# Reading a minibinder's interface with a HicB-like antitoxin

One glutamine stands out at this binding site: from its place on a strand, it hydrogen bonds to both the backbone and a side chain of a binder loop. It belongs to our target, a HicB-like antitoxin domain-containing protein from Alphaproteobacteria.

The target sequence: MAYYTAILHRGGDDSIGVSFPDLPGCIAQGDSVDAALVSAEDAATFHVEGLIEAGEAVPVARSLDALRADPEFFDDFAGNIAVVLVPLTIPSRSVRVNLTFDENLLAAIDRAAERTGASRSGFLADAARAKLTAA

The starting minibinder, 75 residues long: SMQEKLDYVVEEGLKFFREEGDMSSARRLQYIRDNISDVDMLFYGLKKFFKASFEKIKESPKLRKLKRLVDRILN

All structures and binding outcomes here are computed predictions, not measurements. Each variant is made from the parent sequence, the best design up to that point.

## I32T and A52L

The binder's Ile32, on helix 2, grazes target Gly25 and Ile27, while its Ala52, on helix 3, rests against target Pro24. Would ordering I32T with A52L give us a better binder?

No, the prediction is a worse one. Thr32 lies against target Ile27 and Leu52 still meets Pro24, so the contacts do not explain the decline.

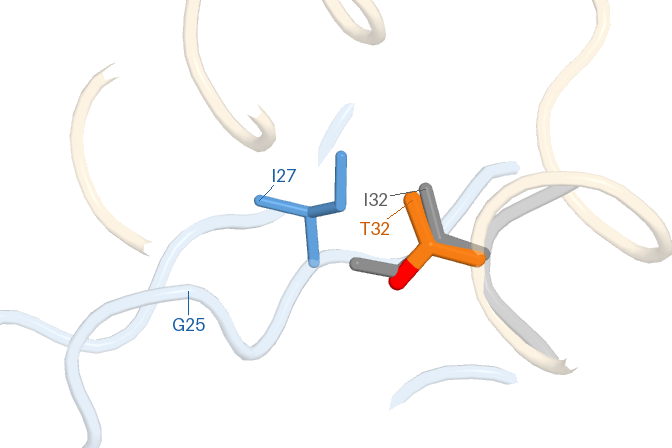
I32T beside target Gly25 and Ile27, with the old side chain gray, the new one orange and target residues blue. Here and below, any dashes link polar atoms that lie close in one sampled model; the text follows the consensus of the predictions, so the two can differ.

## R27K

Arg27, on binder helix 2, forms a salt bridge with target Glu53. How would you characterise the effect of R27K?

Neutral: predicted binding is essentially unaltered, and the parent sequence stays. Lysine makes the same bridge, so either positive side chain seems to serve.

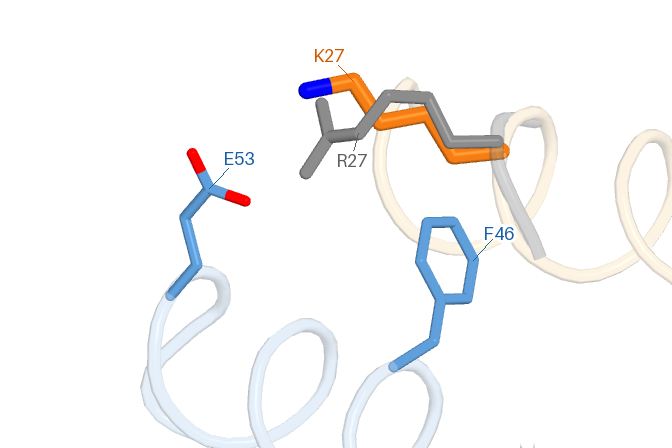
R27K with target Phe46 and Glu53.

## S37T

In the binder's loop, Ser37 hydrogen bonds through backbone and side chain to that glutamine, target Gln29. Is S37T an improvement or a regression?

Neither; it is modelled on par and is not adopted. Threonine also carries a hydroxyl and preserves the bonding.

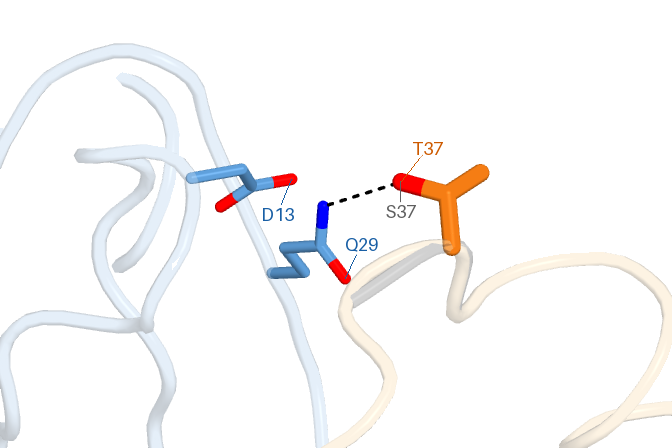
S37T with target Asp13 and Gln29.

## R27K and M41F

Binder Arg27 pairs with target Glu53, and Met41, on binder helix 3, lies against target Gly17 and Ile27. Does R27K with M41F make the binder hold on better?

Yes, predicted binding goes up, and both substitutions enter the parent sequence. Lys27 now only brushes the target, but Phe41 spreads across target His9, Arg10, Gly11, Ile16, Gly17 and Gln29. Since R27K alone is neutral, M41F probably supplies the gain. Glycines leave backbone exposed, offering a surface that a flat ring can cover.

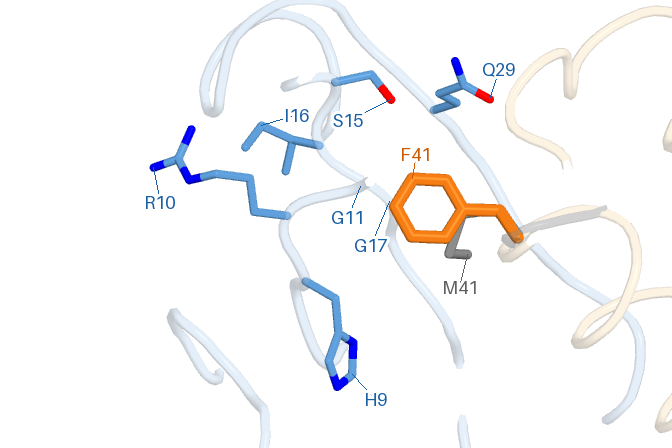
M41F among target His9, Arg10, Gly11, Ile16, Gly17 and Gln29.

## G45H, F49L and K51W

On binder helix 3, Gly45 skims target Gly25 and Ile27, Phe49 skims Gly25, and Lys51 forms a salt bridge with target Glu72. Do G45H, F49L and K51W together help or harm?

They harm predicted binding greatly. His45 meets target Ile27 and Leu49 meets Gly25, but Trp51 finds no lasting partner. Binder Phe41 slips off target His9 and Gly11, and binder Arg28 loses its bridge to Glu56. Added bulk may displace the helix, though no single substitution can be blamed.

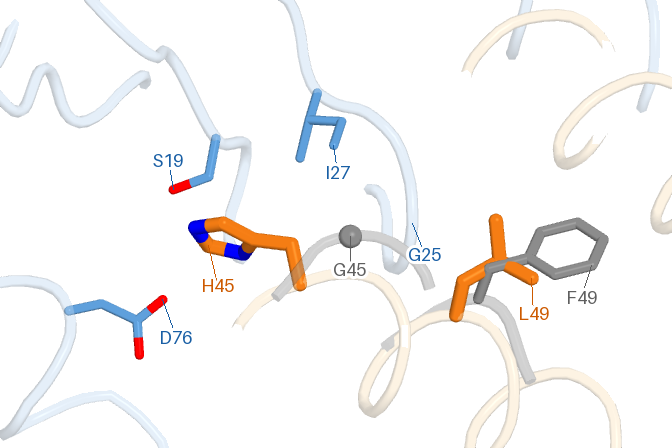
G45H and F49L with target Ser19, Gly25, Ile27 and Asp76.

## R28G

Arg28, on binder helix 2, leans on target His47 and pairs with Glu56. What is your call on R28G: keep, cut or indifferent?

Cut; computed binding worsens. Gly28 has no stable contact, and binder Ser24 trades its hydrogen bond to the target's Gly50 backbone for one to Glu56. Losing arginine's reach and charge is the likely cost, and glycine may also loosen the helix.

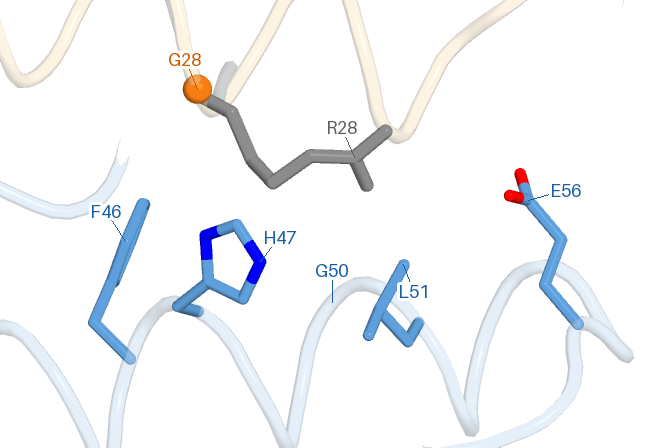
R28G with target Phe46, His47 and Glu56.

## F49P

Phe49, on binder helix 3, makes only glancing contact with target Gly25. Would ordering F49P get us a better binder?

No, a far worse one is predicted. Pro49 sits against Gly25, but binder Arg28 and Lys48 lose their bridges to target Glu56 and Glu72. Proline lacks the backbone hydrogen that helices rely on, so it probably distorts helix 3 and shifts the wider interface.

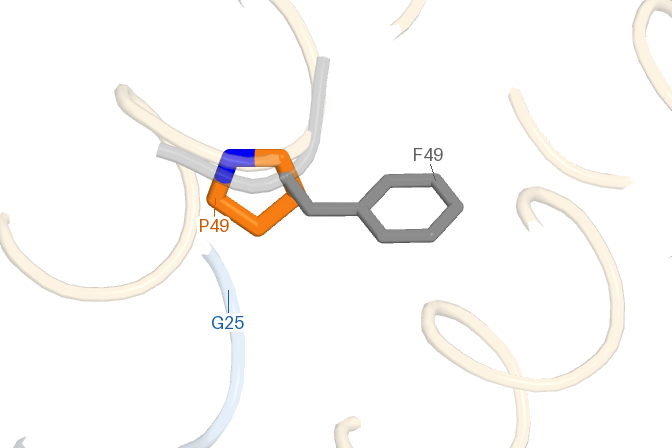
F49P beside target Gly25.

## I36V and K48Y

Ile36, in the binder's loop, covers target Ile27, Ala28 and Gln29, while Lys48, on helix 3, pairs with target Glu72. How would you describe the effect of I36V with K48Y?

Neutral: modelled binding hardly moves, so neither is retained. Val36 holds only target Ile27, and Tyr48 replaces the salt bridge with packing against Pro24 and Glu72. Both may be tolerated, or their effects may cancel.

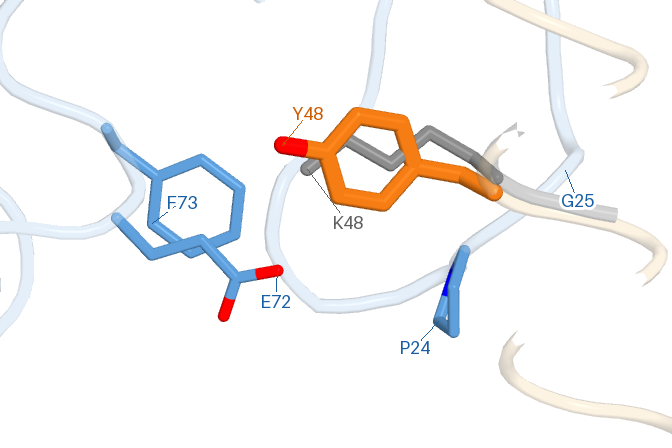
K48Y with target Pro24, Gly25, Glu72 and Phe73.

## Y44F

Tyr44, on binder helix 3, touches target Ser19, Ile27 and Asp76, and hydrogen bonds to that aspartate. Is Y44F a step forward or back?

A predicted step forward, and it joins the parent sequence. Phe44 stays against Ser19 and Asp76, while binder Lys48 moves its salt bridge from target Glu72 to Asp76. Removing the hydroxyl may free the aspartate for a charged partner.

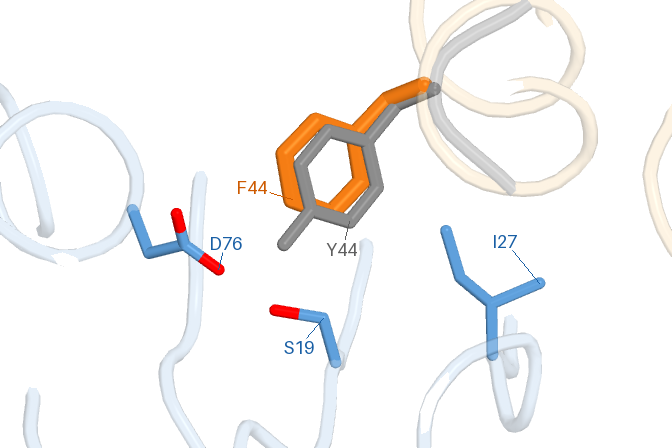
Y44F with target Ser19, Ile27 and Asp76.

## Y31N, K48A and A52G

Tyr31, on binder helix 2, rests on target Ala43 and Phe46. Binder Lys48 pairs with target Asp76, and binder Ala52 meets Pro24. Do Y31N, K48A and A52G make it bind better?

No, it is expected to bind far worse. Asn31 keeps only target Phe46, Ala48 touches Pro24 but cannot form a salt bridge, and Gly52 scarcely reaches Pro24. Every side chain shrinks, so lost packing and lost charge could both contribute.

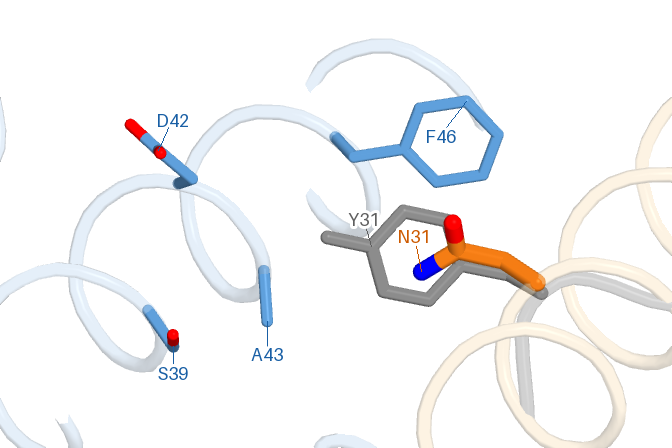
Y31N with target Ser39, Asp42, Ala43 and Phe46.

## S25R, D38N and E55K

The binder's Ser25, on helix 2, and Glu55, on helix 3, have no regular target partners. Its loop residue Asp38 bonds through the backbone to target Gln29 but sits near the similarly negative Asp13. Do S25R, D38N and E55K help or harm?

They help predicted binding, and all are carried forward. Arg25 bridges to target Glu56, taking over from binder Lys56. Asn38 hydrogen bonds to Asp13 while holding Gln29, and Lys55 remains unengaged. Relieving repulsion and adding positive charge plausibly suit this acidic site, but the credit cannot be divided.

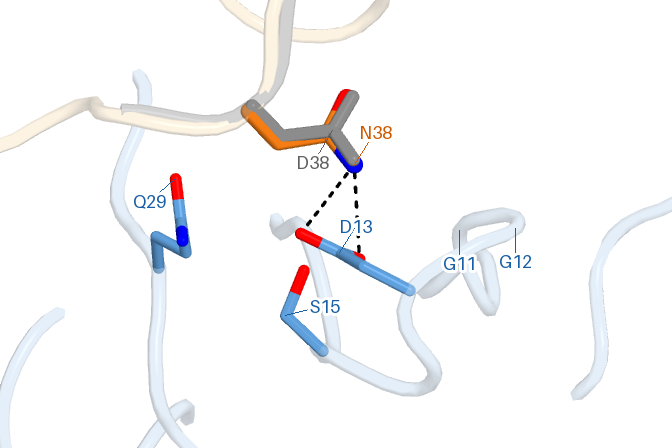
D38N with target Gly12, Asp13 and Gln29.

## I36K

The binder's Ile36 still lies across the target strand at Ile27, Ala28 and Gln29. Should we keep I36K, cut it, or be indifferent?

Cut it; predicted binding falls sharply. Lys36 merely brushes Gln29. A charged side chain is probably a poor cover for this largely nonpolar patch.

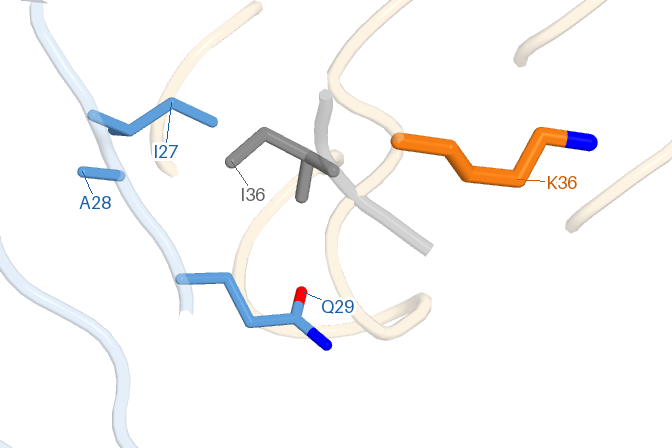
I36K with target Ile27, Ala28 and Gln29.

## K48R

Binder Lys48 now touches target Pro24 and bridges to Asp76. Would ordering K48R buy us a better binder?

No, the prediction is an equivalent one, and lysine stays. Arg48 keeps those contacts, reaches target Phe73, and engages Glu72 through a salt bridge and a bond to its backbone. The extra contacts bring no evident gain, perhaps because water competes for these charged groups.

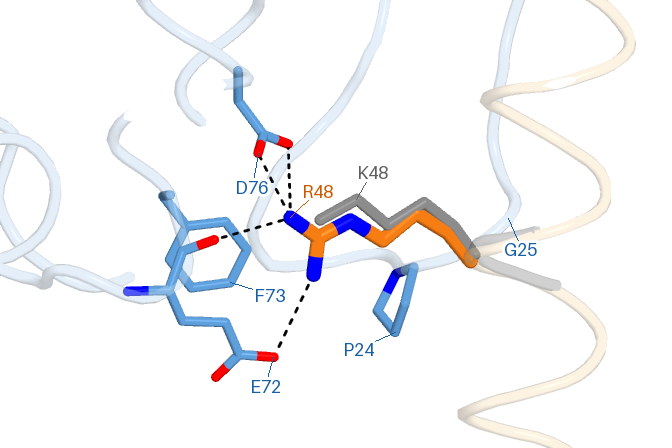
K48R with target Pro24, Glu72, Phe73 and Asp76.

## I36T, S37Y and N38R

In the binder's loop, Ile36 covers target Ile27 through Gln29, Ser37 bonds to Gln29, and Asn38 bonds to Asp13 and Gln29. What effect do you expect from I36T, S37Y and N38R?

A very unfavourable one: computed binding suffers badly. Arg38 gains a salt bridge to target Asp13, and Tyr37 swaps the side-chain bond to Gln29 for one to target Asp31. Thr36 keeps only Ile27, as valine does in the neutral variant, so reduced coverage alone seems insufficient. Threonine's polarity or its bulkier neighbours may be responsible.

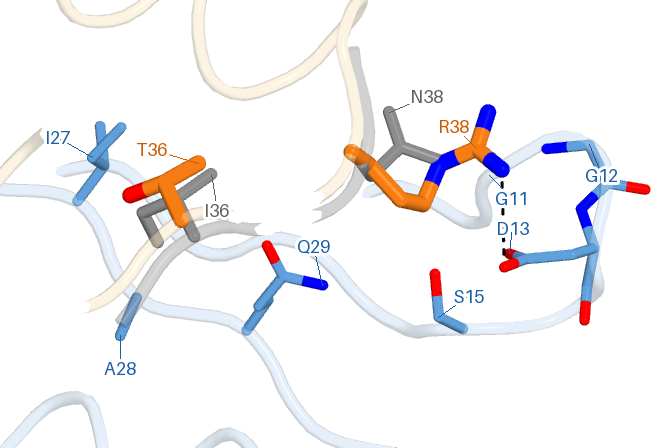
N38R and I36T with target Gly11, Asp13, Ile27, Ala28 and Gln29.

## S37A, F41Y and F49I

Binder Ser37 bonds to target Gln29, binder Phe41 covers the surface around target Gly11 and Gly17, and binder Phe49 grazes Gly25. Is the variant with S37A, F41Y and F49I an improvement or a regression?

A predicted regression. Tyr41 hydrogen bonds to the target backbone at His9, Gly11, Ser15 and Gly17, Ile49 settles on Gly25, and Ala37 keeps only its backbone bond to Gln29. The tyrosine's bonds may not repay stripping water from its hydroxyl, but either accompanying substitution could also explain the loss.

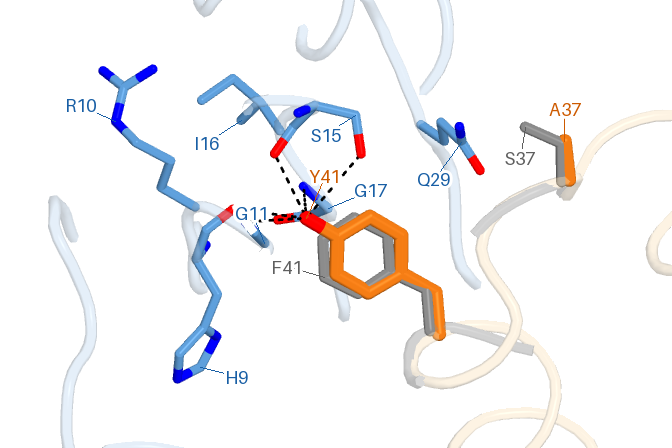
F41Y and S37A with target His9, Gly11, Ser15, Gly17 and Gln29.

## F41I

The binder's Phe41 contacts target His9, Gly11, Ser15, Ile16, Gly17 and Gln29. Does F41I make it bind better?

No, modelled binding is worse, and phenylalanine stays. Ile41 reaches only Gly17 and Gln29. Like methionine, isoleucine is hydrophobic yet covers less of this surface, which suggests that the ring's shape matters.

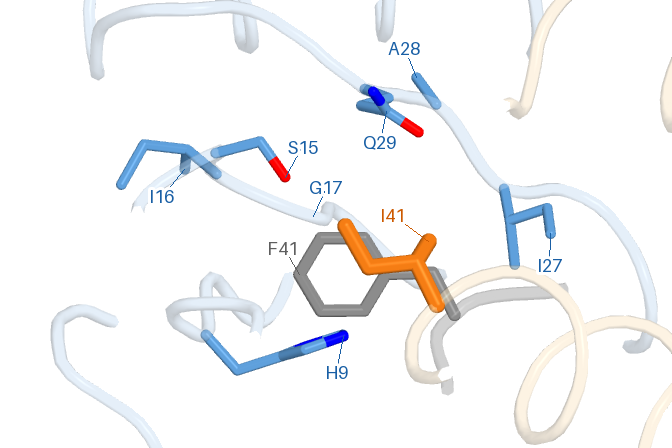
F41I with target His9, Ser15, Ile16, Gly17 and Gln29.

## The resulting design

The best design overall carries S25R, R27K, D38N, M41F, Y44F and E55K. It is predicted to bind far better than the start, with a confidently modelled interface.

Its sequence: SMQEKLDYVVEEGLKFFREEGDMSRAKRLQYIRDNISNVDFLFFGLKKFFKASFKKIKESPKLRKLKRLVDRILN

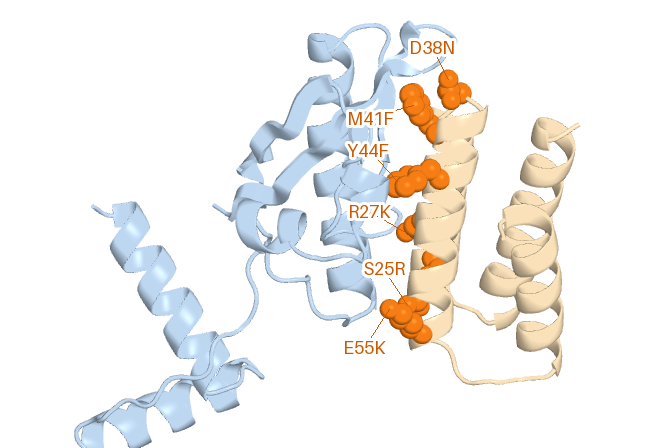
The final complex, with the target pale blue, the binder pale orange and side chains that differ from the start as orange spheres.

## What does this target want?

The predictions favour phenylalanine at binder position 41, over the target's glycine-rich strands, and at 44, beside target Ser19 and Asp76. Position 36 appears to need a nonpolar side chain against target Ile27. Next to it, the favoured loop holds target Gln29 by its backbone, with serine or threonine at 37 and, on evidence from combined substitutions, a neutral asparagine at 38.

Around this centre, the predictions favour arginine at binder position 28, and are consistent with positive residues at 25 and 48 facing target Glu56 and Asp76, tyrosine at 31 and alanine at 52. They disfavour lysine at 36, isoleucine at 41, glycine at 28 and proline at 49, as well as shrinking 31, 48 and 52 together. Extra polar contacts alone do not assure better predicted binding, so they are best sought with the nonpolar packing and the helices left intact.